The target is a polymerase nucleotidyl transferase domain-containing protein from Azospirillum: MAVVDTRNDEKLQILLDRIVPALEPEAVYLFGSRARGDFDEDSDYDLLVIVPDDAPKERRSAVFAHAAKSGTGIPADIVPCRRSFFEANRNQVGTLSYKATHEGVRVYTI

The starting binder is an antibody Fv: VH: QVQLVQSGAEVKKPGASVKVSCKASGYTFTYDAIHWVRQAPGQGLEWMGYIIMRDGRTKYNEKFKGKATMTSDTSASTAYMELSSLRSDDTAVYYCARQNAKFRLYLDYWGQGTTVTVSS VL: DIVMTQSPSTLSASVGDRVTITCKASQSVLKYLAWYQQKPGKAPKLLITDATTLQSGVPSRFSGSGSGTEFTLTISSLQPDDFATYFCQQDYSTPYTFGQGTKLEIK

Here is the predicted structure of the unmutated complex.
């Protein structure tokens, strides 16, 4: 299995530089192939973006999240998630929150 | 180079309040958080909470809700923590520390600590 | 709250010894654990993040291992500068709790 080195992933850092100011998250999890180490150059970045429960509705939408990465040319799925839903589901097998917690890498945290 | 400088030692009576400051210099990162950690005499470290310098969002350890109030002055690059209704068991060293969220370097720079003594 | 329990509370050792300090979490914190060194009258100093990642400027004789609920800090050949108190902290979920500390003393 390839070693996942998210600290030196230049594309990931570009994505975080866009996402963090836009969504003001408490945490971001990388999951999917880039977290598992079975990716290639064309693989998407799968990001679960944990936002405060009181974040404005617009800053919690997938449309707003994807707009933040516009112009980067980096394929990514950016999924905003309220902190309370994340905590409720992070140990529920079959959820995205579970996948991010147990199979993912936390790449940003407050 | 990053530096956190805290206000000086305080001696207070029970029932008073105190406001500790933490001035950050040497960086301009807008995503950083300032955490507050206390250490009672001869004891370990207790996490109190954080404030995000950019916008003033806070998270408190439930133990310190109502005791501690964290604020910031972004223009002065300074975080504050106010302790209210002081009791003798609030006697401790209070540290501020920076979280570098981008590099996931948790509490990589610390202030020198502020000793608060509450004596009856 | 996730309780972090360190052992031993006090450890006596000599220069050159290999020492191991353990940290146990009351529930899994995955790899989200940091180690700090604190000398008397000084603020803590970050040594290790993410259970195993050595902070820049920290001597290579320090290493961390573990995941889930059990973690270790190892000093491979103890130096005079290493006599201090060591704390673990989980940063998996708030409150970000510390272990009670392990005081490493000269024998």

Numbering is sequential along each chain. Antibody residues are marked HC (heavy chain) or LC (light chain), and unmarked residues belong to the target. The site centers on the target's C-terminal strand and tail, R106 to I110, where both CDR3 loops meet it. Around this segment lie the acidic D17 and E24, facing the HC, and the basic R7 and R90, contacted by the LC. Every structure, gain, loss and neutral effect described here is computed rather than measured.

The starting antibody serves as the first reference. Against it, LC Y32L+Y92F is predicted to diminish binding greatly. LC Y32 hydrogen-bonds to the R106 backbone and LC Y92 to R90. Neither replacement side chain can do so, and no reliable pose emerges, although the two effects cannot be separated.

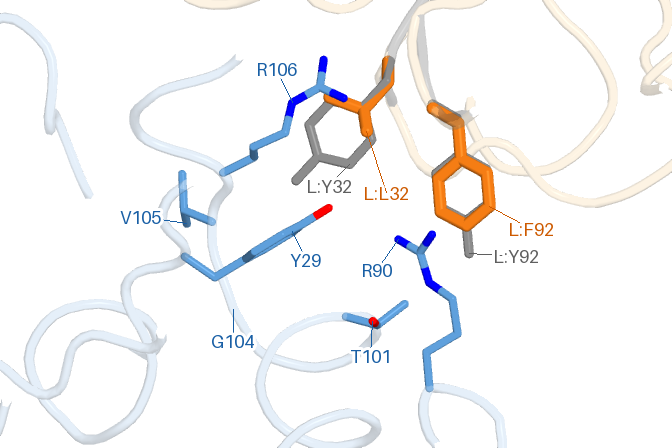
LC Y32L+Y92F is overlaid on the reference pose near R90, T101 and R106, with old side chains gray, new ones orange and target residues blue. Throughout, dashed lines are the polar contacts of just the one model drawn; some don't hold up in repeat predictions, and the text doesn't count them.

HC R104D comes out far behind in the prediction. The arginine hydrogen-bonds to T6 while lying close to the like-charged R7. An aspartate might be expected to complement R7, yet the complex is left unresolved, perhaps because the arginine's reach matters more.

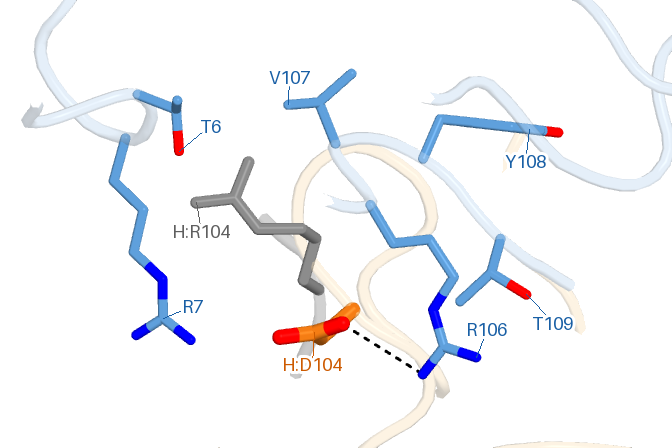
HC R104D is shown with T6, R7 and R106 to T109.

HC L105H is computed to be strongly unfavorable. This CDR3 leucine has no steady contact with the target, so contacts do not explain why the design cannot be placed reliably. The leucine may support the loop's shape.

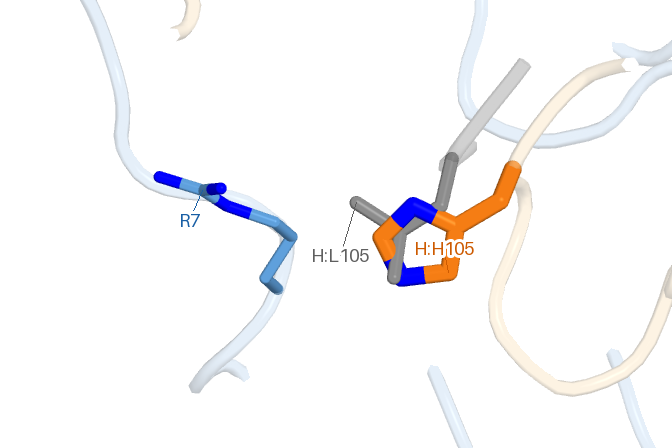
HC L105H is shown with R7.

With LC Y96F, the modelled interface deteriorates sharply. The CDR3 tyrosine hydrogen-bonds to the backbone of I110, whereas phenylalanine yields no dependable pose. Since only a hydroxyl is removed, that bond appears to be an anchor.

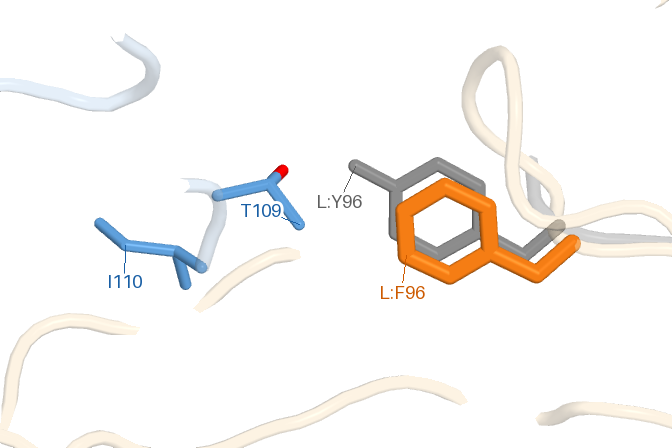
LC Y96F appears beside T109 and I110.

The predicted effect of LC Y32V is strongly negative. Valine lacks both the ring that rests against R106 and the hydroxyl that reaches its backbone, and the binding mode becomes uncertain. Replacing this CDR1 tyrosine is thus costly even with LC Y92 intact.

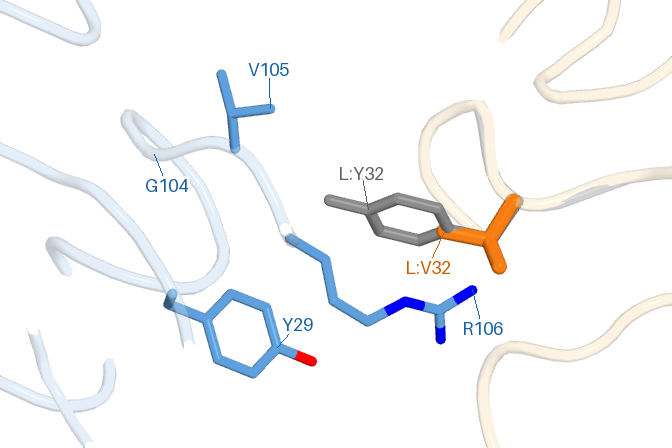
LC Y32V is overlaid on the reference pose near Y29 and G104 to R106.

HC K102I is predicted to diminish binding severely. The lysine forms a salt bridge with D17 on a target helix. Isoleucine offers that carboxylate no partner, which may be why no convincing complex forms.

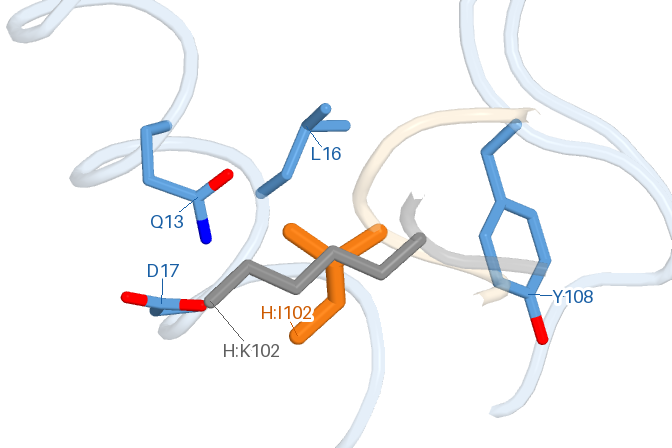
HC K102I is drawn with Q13, L16, D17 and Y108.

LC L30N comes out about level in the prediction and is not retained. Leucine's packing against T101 gives way to a hydrogen bond with the T101 backbone, and the HC F103 backbone gains a bond to R7. The position seems to accept either polar or nonpolar contact.

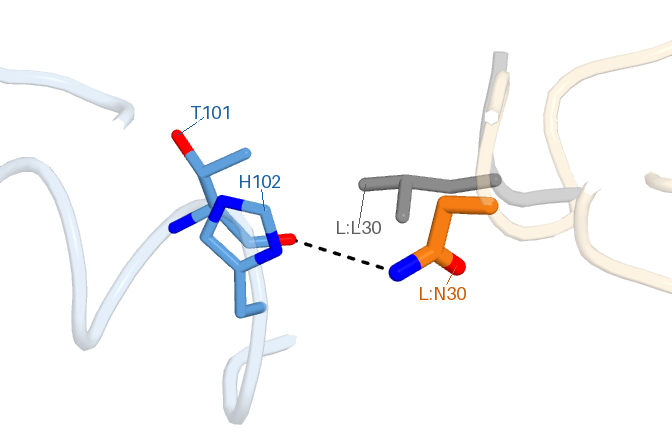
LC L30N appears with T101 and H102.

With HC A101L, the modelled interface improves, and this design becomes the reference. Both side chains lie against Y108, but leucine presumably fills the space more fully. Nearby, HC R104 trades its bond to T6 for a hydrogen bond to Q13, packing against L16 and a salt bridge with D17, while HC Y31 leaves V20 and P21. The benefit may partly reflect this rearrangement.

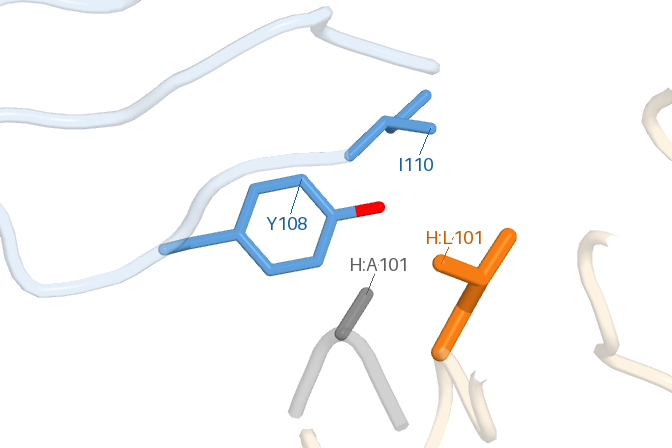
HC A101L is shown near Y108 and I110, with the earlier binder overlaid on the new pose.

LC Y92D is predicted to boost binding greatly and joins HC A101L in the reference. The tyrosine's hydrogen bond and packing with R90 are replaced by a salt bridge, suggesting that this helical arginine is better served by a countercharge than by a ring. HC K59 also gains a salt bridge with E26, though it approaches the like-charged R83.

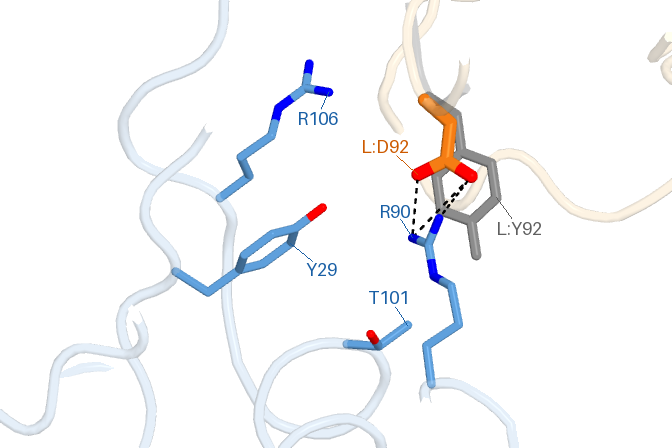
LC Y92D is drawn with Y29, R90, T101 and R106.

HC R57Y is computed to be highly unfavorable. The CDR2 arginine donates a hydrogen bond to the E24 backbone, and with tyrosine the antibody finds no clear placement. A flexible cation probably suits this acidic neighborhood better than a neutral ring.

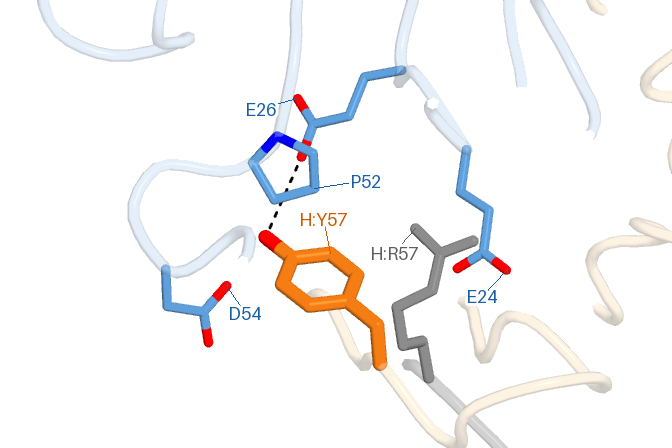
HC R57Y appears with E24, E26, P52 and D54.

LC T53L comes out far behind in the prediction. The threonine has no steady contact in the current reference, whereas leucine settles against D5. The pose shifts, and HC R104 loses its D17 salt bridge and Y108 packing. These losses apparently outweigh both the new contact and the separation of HC K59 from R83.

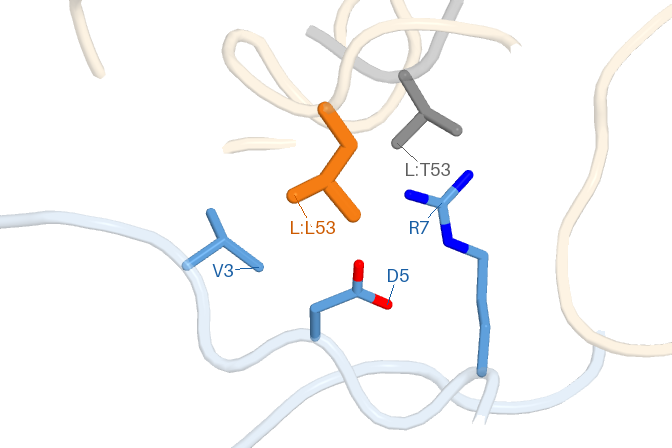
LC T53L is shown with V3, D5 and R7.

The predicted effect of LC S93R is neutral, and the reference stands. Serine only grazes R90, and arginine does little more with E87 and R90. Adjustments elsewhere, including an LC D50 salt bridge to R106 and HC R57 packing against E24, bring no net advantage.

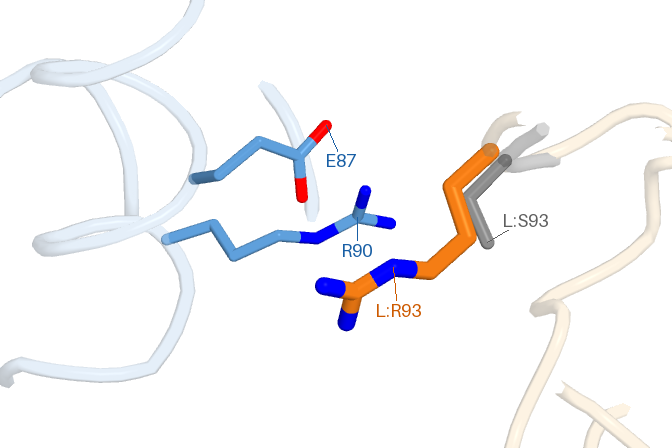
LC S93R appears beside E87 and R90.

With LC D91Y, the modelled interface deteriorates drastically. The aspartate holds R106 through both a backbone hydrogen bond and a salt bridge. Tyrosine removes the charge and adds bulk, either of which could account for the absence of a trustworthy pose.

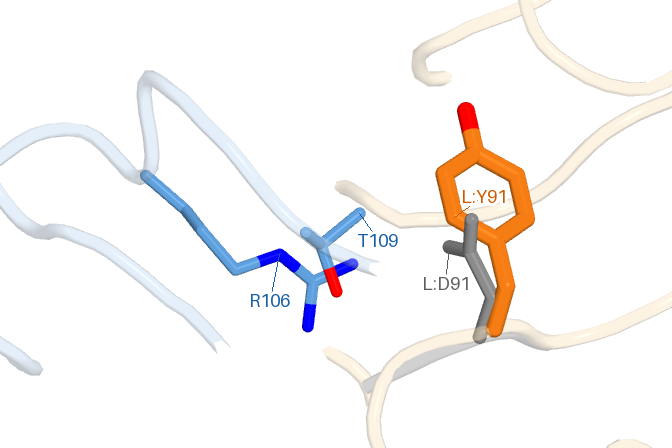
LC D91Y is drawn with R106 and T109.

HC Y50T+D55L is predicted to diminish binding. Threonine scarcely reaches I110, against which the tyrosine packs, while leucine replaces a charge repulsion with packing at E24. HC R104 also exchanges its D17 salt bridge for bonds to the T6 and V107 backbones. Poorer coverage of I110 is a plausible cause, but neither substitution is tested alone.

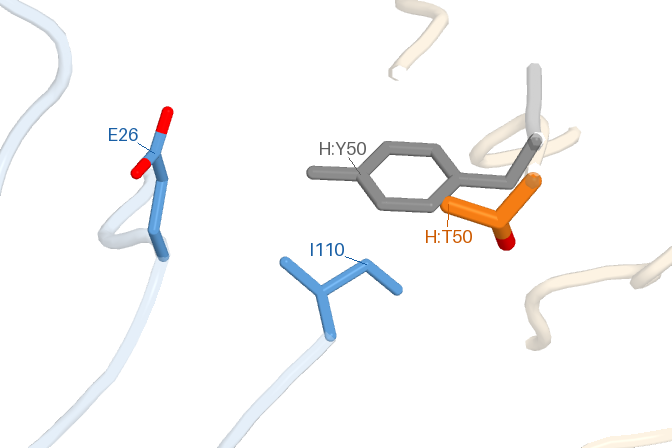
HC Y50T is shown with E26 and I110.

HC H35G+K59R is computed to be very unfavorable. The histidine only brushes I110, the lysine pairs with E26 near R83, and the altered antibody has no well-defined pose. Glycine may loosen the antibody's own packing, or the larger arginine may fit poorly. The contacts cannot distinguish these explanations.

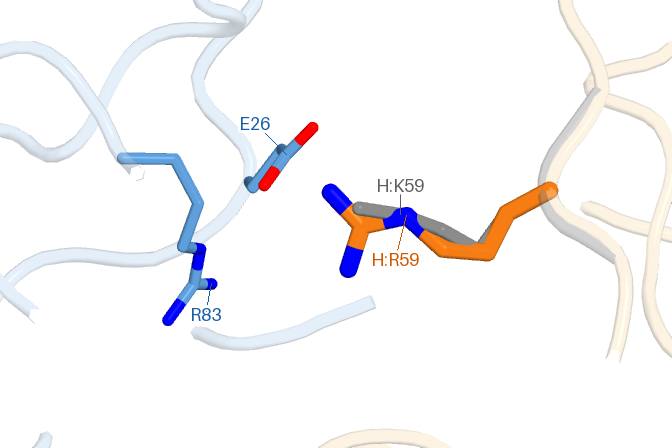
HC K59R is overlaid on the reference pose near E26 and R83.

LC Y32Q+T53N comes out behind in the prediction. Glutamine still lies against R106 but lacks the tyrosine's hydrogen bond to its backbone, and asparagine adds only a glancing contact with R7. The missing bond fits the other losses at LC position 32, although the second substitution may contribute.

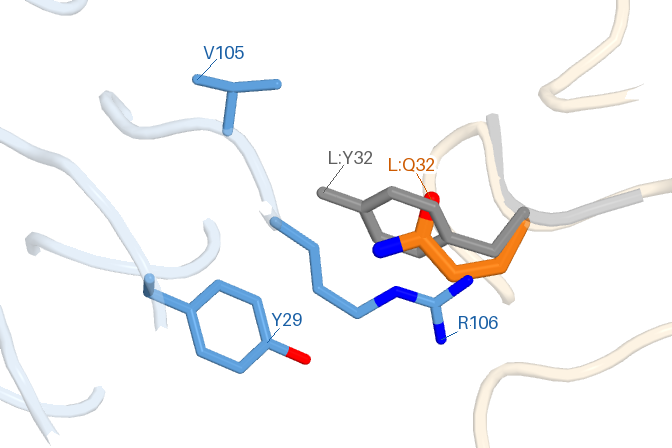
LC Y32Q appears with Y29, V105 and R106.

The predicted effect of HC D55N + LC L30Q is positive, and both substitutions are kept. Asparagine turns a repulsion with E24 into a hydrogen bond, while glutamine preserves the packing against T101 and adds a bond to R90. HC R57 leaves the E24 backbone to rest on P52 and pair with D54, and LC D50 gains a salt bridge with R106. Both substitutions make chemical sense, but neither can be credited separately.

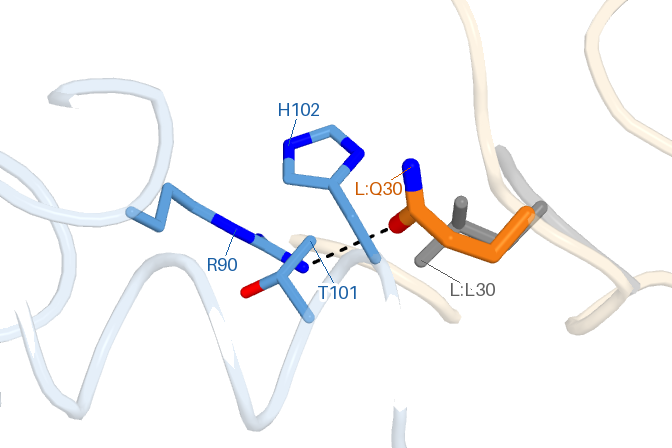
LC L30Q is drawn with R90, T101 and H102.

This design, carrying HC D55N+A101L and LC L30Q+Y92D, is the best overall and comes out far ahead of the start, with a confidently predicted interface: VH: QVQLVQSGAEVKKPGASVKVSCKASGYTFTYDAIHWVRQAPGQGLEWMGYIIMRNGRTKYNEKFKGKATMTSDTSASTAYMELSSLRSDDTAVYYCARQNLKFRLYLDYWGQGTTVTVSS VL: DIVMTQSPSTLSASVGDRVTITCKASQSVQKYLAWYQQKPGKAPKLLITDATTLQSGVPSRFSGSGSGTEFTLTISSLQPDDFATYFCQQDDSTPYTFGQGTKLEIK

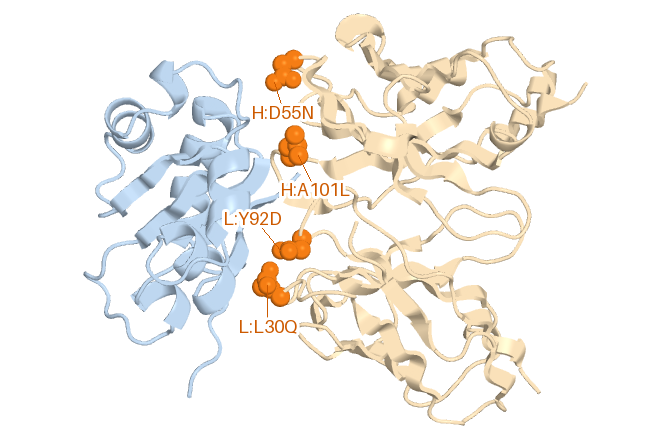
The final complex shows the target in pale blue and the antibody in pale orange, with side chains that differ from the start as orange spheres.

The predictions favor a binder that grips the target's C-terminal segment by both backbone and side chains. Tyrosines at LC 32 and LC 96 hydrogen-bond to the backbone of R106 and I110, respectively, and HC Q99 to that of T109. Large aromatic or aliphatic side chains at HC 50, HC 52 and HC 101 surround I110. Around this core, the preference is for complementary charge: aspartates at LC 50 and LC 91 for R106 and at LC 92 for R90, with HC R57, HC K59 and HC R104 for D54, E26 and D17. Neutral amides at HC 55 and LC 30 are favored as a pair, while LC 93 tolerates serine or arginine.

The predictions argue against removing the backbone-binding tyrosine hydroxyls, replacing LC D91 or HC R57 with a ring, or stripping positive charge from the HC CDR3. They also call for caution at positions such as HC 105 and LC 53, where a substitution can be costly even when the original residue makes no steady contact with the target.